# Nanobody designs against a DUF4102 domain-containing protein

The target, a DUF4102 domain-containing protein from Bradyrhizobium: MAEGDPIRIIPHRGVDDDCGSVEVWFADGRKSVRFYWDNLVSRRLNPNTVTREQAIEKATALARAELDKLDNPE

The starting nanobody, numbered sequentially along its chain: QVQLQESGGGLVQPGGSLRLSCAASGFNVRFSIMSWVRQAPGEGREWVSGINPLLGEIDYADSVKGRFTIARDNVKNTLYLLMDSLKSDDTAVYYCAKGRGFLLTDDLSTLDSWGQGTQVTVSS

This is the structural model for those sequences.
């Protein structure tokens, strides 16, 4: 765990290795954003559930966008 | 503007050690996929190691596992490659590079910014 990071991406295992979530965590206390994933197509009952790779891509895009804001504040 | 500047190369004997540094500006190494890539004389570029700090992932090419360590210093915005047990086969120009992807990969086409390189020479 890297101390002082303003934003982290934290993977969480689901009930097995084929599902889980990816959390974008903010050090400033704002609510985390979670992207749920399930690599088994037959288990994707929630329309917002994606593959693990897609969840990581979404989390990374969000983290980078928020980091750009910290480097270029309004 | 993204800039990367390598240093710490030099001439060492087999079995020796070196620490390479890559000073970065225009982005935070804390949040970027970073890689070390090397190019031996007359050869193509070879991915050596990479780090994805957002996910906390580190990986190495099989040829350097157990001998090389990738590290970073967030305060200095600097990436390191600690090289131990150096062999003549490690002789190369070593490049630091920044990736645009979201997962670690040894695919060099994902690297969008490169340093100028630093020469490492291992000879008796």

All structures and binding outcomes here are computed predictions that experiments would have to confirm.

## Design 1

Problem: The binder takes aspartate in place of Gly99, a CDR3 residue with no lasting target contact. How does it compare with the start?

Solution: It is superior by the score and becomes the template, the best design so far, on which changes are made. Asp99 has no lasting contact either, so the contacts leave the gain unexplained.

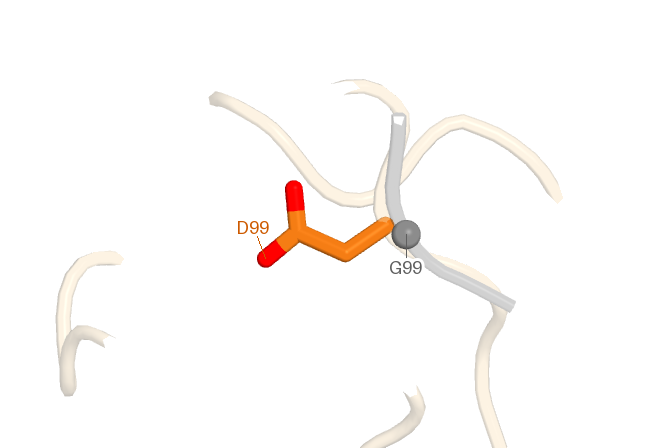
Aspartate (orange) in place of Gly99 (gray), with no target residue (blue in other close-ups) near enough to draw. In every panel, a dashed line is a polar contact in that particular model; some don't hold up in repeat predictions, and the text doesn't count them.

## Design 2

Problem: CDR1 takes arginine in place of Asn28, which hydrogen-bonds to target Asp71, and leucine in place of Ile33, which grazes target Arg64. What follows?

Solution: A predicted gain brings both changes into the template. Arg28 forms a salt bridge with Asp71, while Leu33 still only grazes Arg64. Charge pairing may help, though neither change is tested alone.

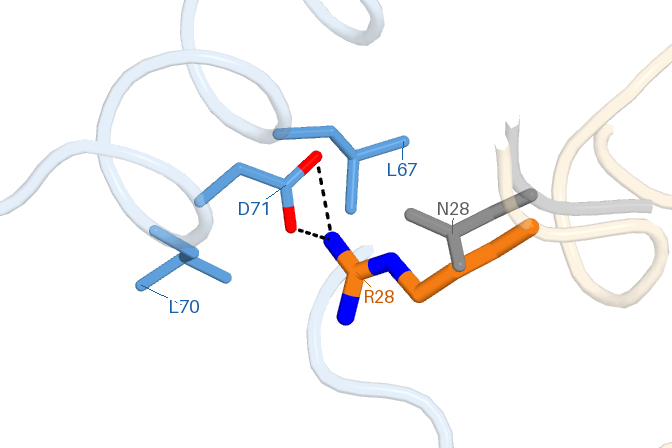
Arginine in place of Asn28, near target Leu67, Leu70 and Asp71.

## Design 3

Problem: Binder Arg30 bonds to the target's Gly4 backbone and pairs with its Asp5; binder Leu103 lies against target Glu53 and Ile56. What happens with glycine in place of Arg30 and proline in place of Leu103?

Solution: The design is far inferior by the score, and no reliable complex is modelled. Glycine removes a charged side chain and proline may distort CDR3; either could be responsible.

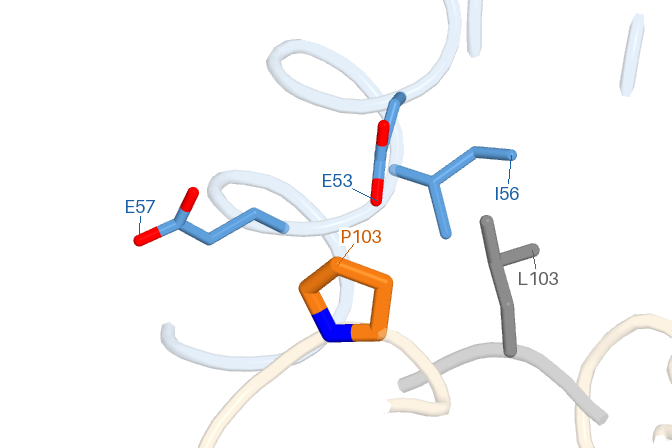
Proline in place of Leu103, near target Glu53, Ile56 and Glu57.

## Design 4

Problem: CDR1 takes tyrosine in place of Ser32, which has no consistent target contact. What is the effect?

Solution: The predicted loss is large. Tyr32 meets target Arg64, as does the binder's Phe31 backbone. However, Phe31 leaves target Pro6, and binder Arg30 loses its bonds to target Gly4 and Asp5, probably a poor exchange.

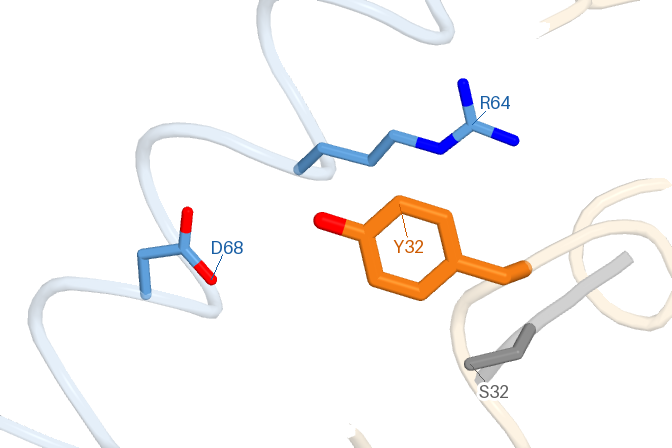
Tyrosine in place of Ser32, near target Arg64 and Asp68.

## Design 5

Problem: CDR3 takes arginine in place of Phe102 and phenylalanine in place of Leu103. Phe102 rests on the target's helical Glu53, Ile56, Glu57 and Thr60, and Leu103 shares the first two. How does this fare?

Solution: It is far inferior by the score, with no dependable placement on the target. Nearby glutamates apparently do not guarantee that arginine fits, though the bulkier residue at 103 could equally be the cause.

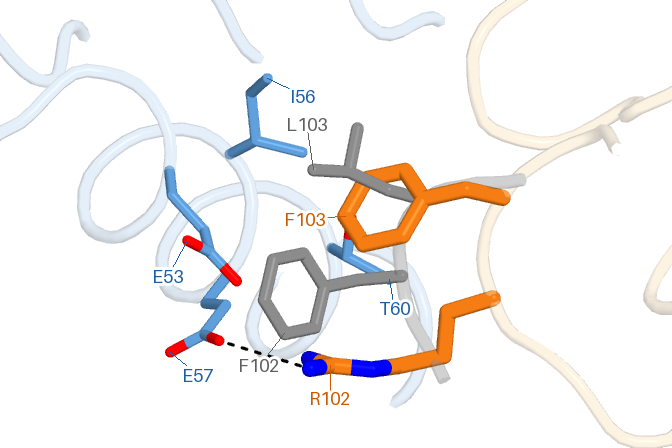
Arginine and phenylalanine in place of Phe102 and Leu103, near target Glu53, Ile56, Glu57 and Thr60.

## Design 6

Problem: The binder takes proline in place of Arg28, the partner of target Asp71, and tyrosine in place of Phe102, against the target helix. What results?

Solution: This is a predicted loss. Tyr102 keeps the same neighbours, whereas Pro28 hardly reaches Asp71. The missing salt bridge is a plausible cause, but the changes are not separated.

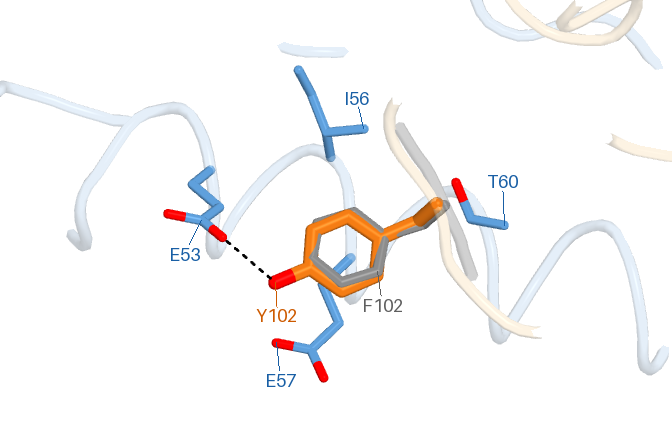
Tyrosine in place of Phe102, near target Glu53, Ile56, Glu57 and Thr60.

## Design 7

Problem: Binder Phe31 sits against target Pro6 and Leu67. What does threonine in place of Phe31 do?

Solution: The result is inferior by the score. Thr31 keeps only Leu67, and the binder shifts. Its Arg30 and Leu54 gain packing, but Arg30 loses its bonds to target Gly4 and Asp5, and binder Arg100 its backbone bond to target Arg64. These losses probably dominate.

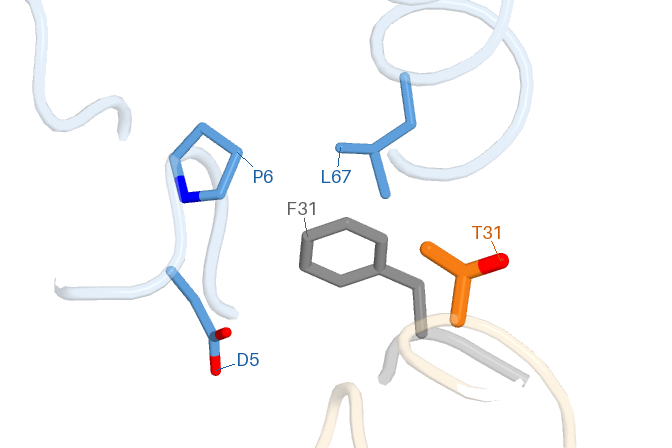
Threonine in place of Phe31, near target Asp5, Pro6 and Leu67.

## Design 8

Problem: CDR1 takes lysine in place of Arg30 and valine in place of Phe31, which together touch target Gly4, Asp5, Pro6 and Leu67. How does it compare?

Solution: A predicted loss follows. Lys30 keeps the Gly4 hydrogen bond but lacks the Asp5 salt bridge, and Val31 touches only Leu67. Either missing contact could matter.

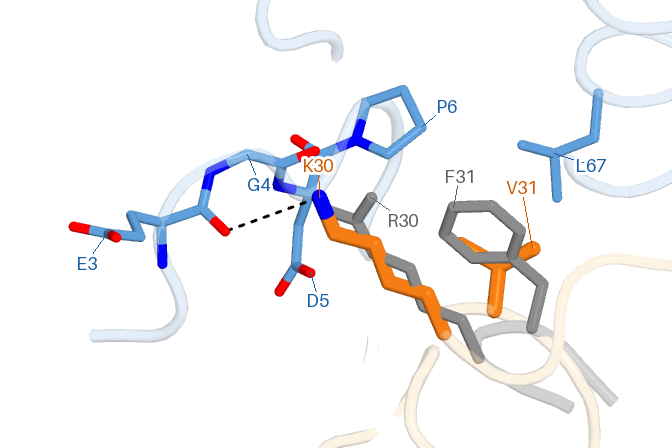
Lysine and valine in place of Arg30 and Phe31, near target Gly4, Asp5, Pro6 and Leu67.

## Design 9

Problem: CDR3 takes tyrosine in place of Gly101, whose backbone bonds to target Arg64, and asparagine in place of Leu103, beside target Glu53 and Ile56. What happens?

Solution: The predicted loss is large, and the binding arrangement is uncertain. Tyrosine may crowd the loop, and polar asparagine may cover Ile56 poorly.

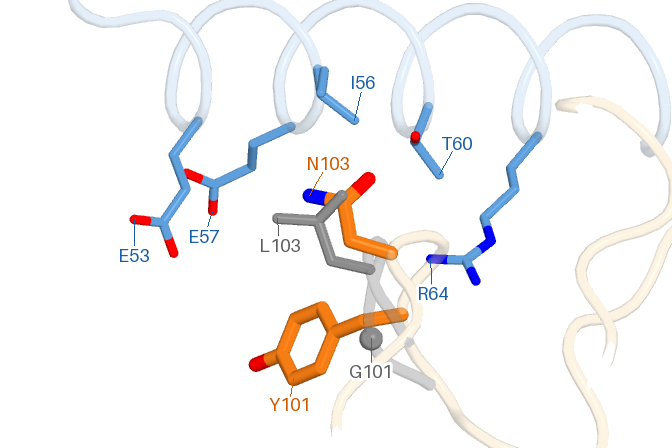
Tyrosine and asparagine in place of Gly101 and Leu103, overlaid on the template's pose near target Glu53, Ile56 and Arg64.

## Design 10

Problem: The binder takes isoleucine in place of Leu55, a CDR2 residue touching target Ile9, and leucine in place of Phe102, against the target helix. What is the outcome?

Solution: It is far inferior by the score and cannot be placed reliably. Both positions remain hydrophobic, suggesting that shape matters at one or both.

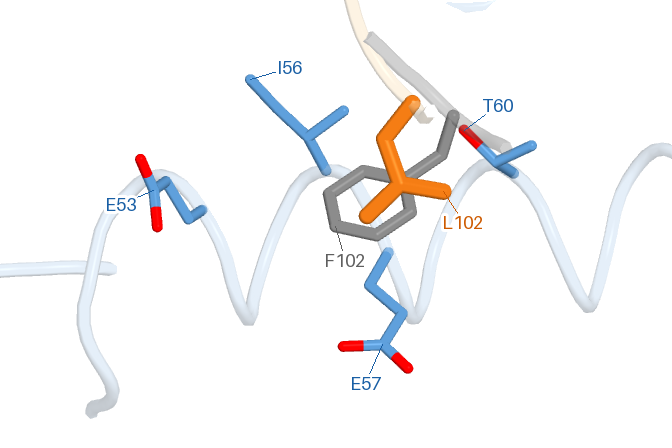
Leucine in place of Phe102, near target Glu53, Ile56, Glu57 and Thr60.

## Design 11

Problem: CDR1 takes threonine in place of Phe31, which touches target Pro6 and Leu67, and tyrosine in place of Ser32, which lacks a regular partner. What follows?

Solution: The pair is superior by the score and joins the template, although each change alone is a predicted loss. Both residues lie against target Arg64; Thr31 also bonds to it through the backbone and touches Leu67. The binder shifts, and its Arg30 trades target Gly4 and Asp5 for Leu67 and Asp71, taking over the salt bridge from binder Arg28. A smaller residue at 31 may let the loop settle around the tyrosine.

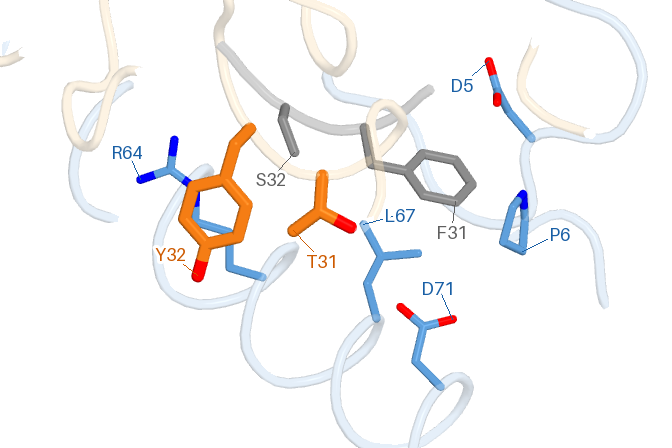
Threonine and tyrosine in place of Phe31 and Ser32, near target Pro6, Arg64, Leu67 and Asp71.

## Design 12

Problem: Binder Phe102 still covers target Glu53, Ile56, Glu57 and Thr60. What does leucine in place of Phe102 do alone?

Solution: It brings a large predicted loss. Leu102 keeps only Glu57 and Thr60, while binder Leu54 leaves target Thr60 and binder Leu103 leaves target Glu53. Leucine's branched shape may disturb the surrounding packing.

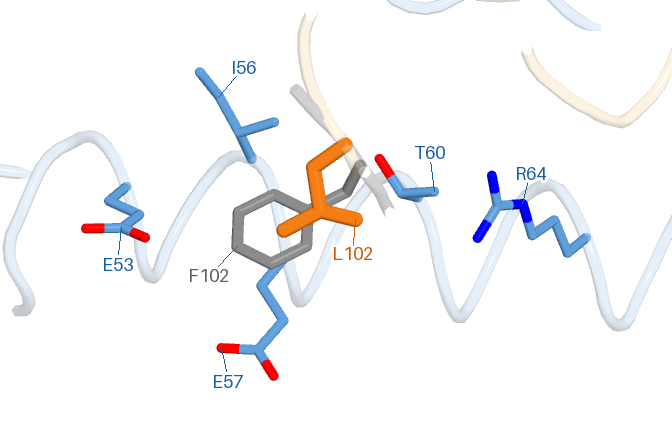
Leucine in place of Phe102, near target Glu53, Ile56, Glu57, Thr60 and Arg64.

## Design 13

Problem: Against the same target residues, how does histidine in place of binder Phe102 fare?

Solution: It is about level by the score, so the template stands. His102 keeps the same contacts, probably because one flat ring can substitute for another.

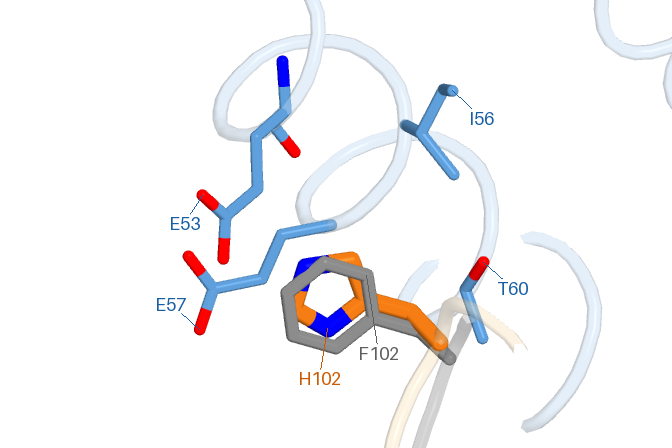
Histidine in place of Phe102, near target Glu53, Ile56, Glu57 and Thr60.

## Design 14

Problem: CDR2 takes lysine in place of Pro53, which brushes target Asp5, and serine in place of Leu54. Leu54 bonds backbone to backbone with target Ile9 and nestles against target Ile9, Thr60 and Ala63. What results?

Solution: The design is far inferior by the score, with no trustworthy complex. Losing proline may loosen the loop, and serine offers little nonpolar surface.

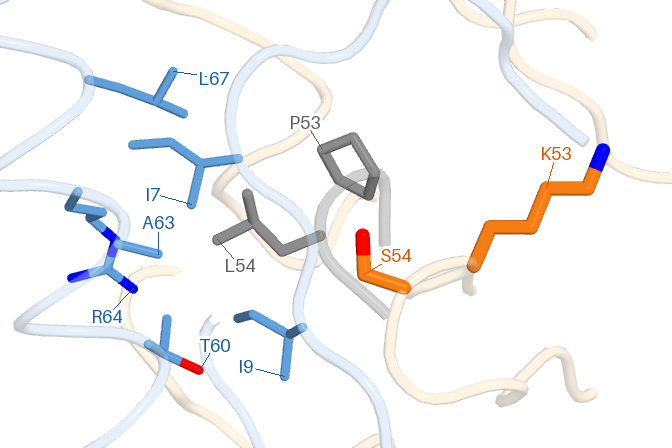
Lysine and serine in place of Pro53 and Leu54, near target Ile7, Ile9, Thr60 and Ala63.

## Design 15

Problem: The binder takes glutamine in place of both Tyr32, against target Arg64, and Leu54, against target Ile9, Thr60 and Ala63. What is the effect?

Solution: A large predicted loss results, and the binder's position is unresolved. Flexible, polar glutamine may be a poor substitute for the ring, the hydrophobic side chain or both.

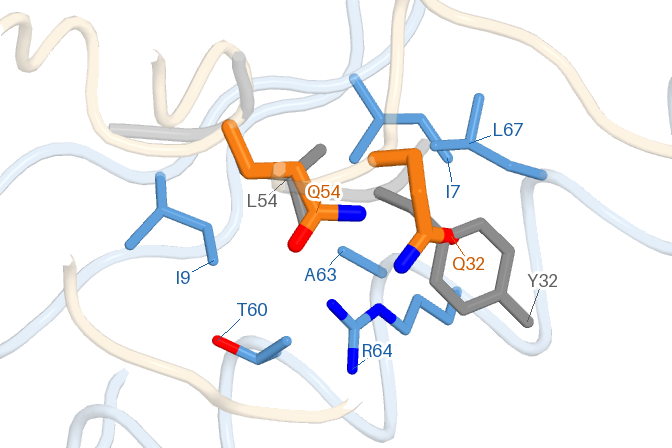
Glutamine in place of Tyr32 and Leu54, overlaid on the template's pose near target Ile9, Ala63 and Arg64.

## Design 16

Problem: CDR3 takes serine in place of Phe102, which spans target Glu53, Ile56, Glu57 and Thr60. How does it compare?

Solution: The prediction is essentially unchanged, and the template keeps Phe102. Ser102 touches all but Glu53. A ring thus seems unnecessary, and the contacts do not fully explain why serine is tolerated when leucine is not.

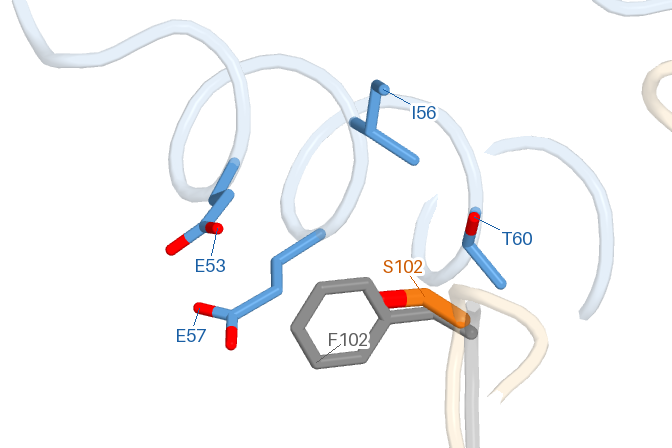
Serine in place of Phe102, near target Glu53, Ile56, Glu57 and Thr60.

## Design 17

Problem: The binder takes isoleucine in place of Leu54 and valine in place of Gly101, whose backbones bond to target Ile9 and Arg64 respectively. What happens?

Solution: It is far inferior by the score, and no convincing complex emerges. Both new side chains branch next to the backbone, which could strain either hydrogen bond.

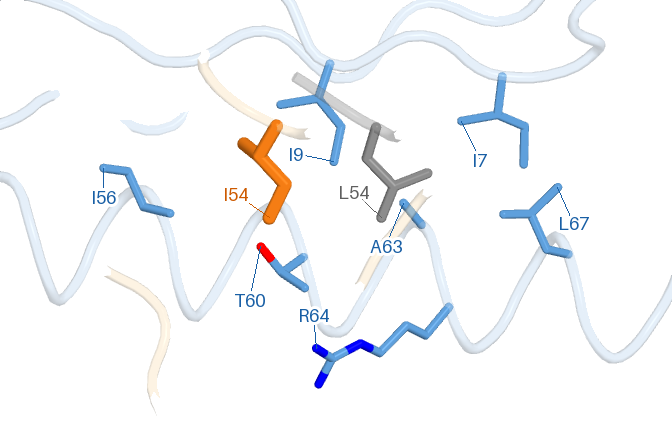
Isoleucine in place of Leu54, near target Ile7, Ile9, Thr60 and Ala63.

## Design 18

Problem: CDR3 takes lysine in place of Arg100, whose backbone bonds to target Arg64. What follows?

Solution: There is no clear predicted gain or loss, so Arg100 stays. Lys100 makes the same bond, which presumably depends little on the side chain.

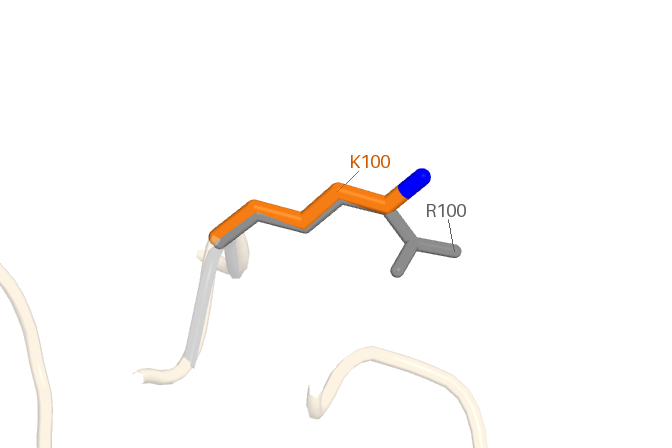
Lysine in place of Arg100, with no target residue near enough to draw.

## What the predictions favor

Design 11 is the best overall, far superior to the start by the score, with a confidently modelled interface. It carries Arg28, Thr31, Tyr32, Leu33 and Asp99.

Its sequence: QVQLQESGGGLVQPGGSLRLSCAASGFRVRTYLMSWVRQAPGEGREWVSGINPLLGEIDYADSVKGRFTIARDNVKNTLYLLMDSLKSDDTAVYYCAKDRGFLLTDDLSTLDSWGQGTQVTVSS

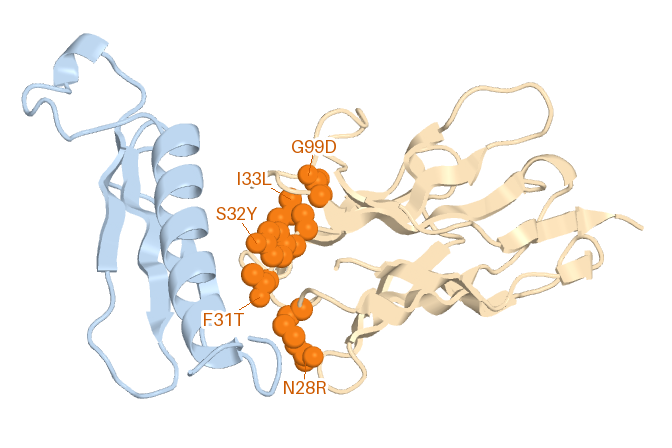
The final complex, with the target pale blue, the binder pale orange and side chains that differ from the start as orange spheres.

In CDR1, the predictions favor small Thr31 together with aromatic Tyr32 against target Arg64, and arginines at 28 and 30 near target Asp71. The binder's framework Arg72 and Asn74 then engage target Asp5. In CDR2, they favor keeping hydrophobic Leu54 and Leu55 on the target strand around Ile9, with Leu54 also bonding to its backbone.

In CDR3, they favor Asp99, the backbones of Arg100 and Gly101 bonded to target Arg64, and nonpolar Leu103 against target Ile56. Binder position 100 also accepts lysine, and position 102 accepts phenylalanine, histidine or serine.

The predictions argue against leucine at 102, and against Thr31 or Tyr32 introduced alone. Every design that alters binder Leu54, Leu55, Gly101 or Leu103 shows a large predicted loss, so these are safest kept, although none is changed in isolation.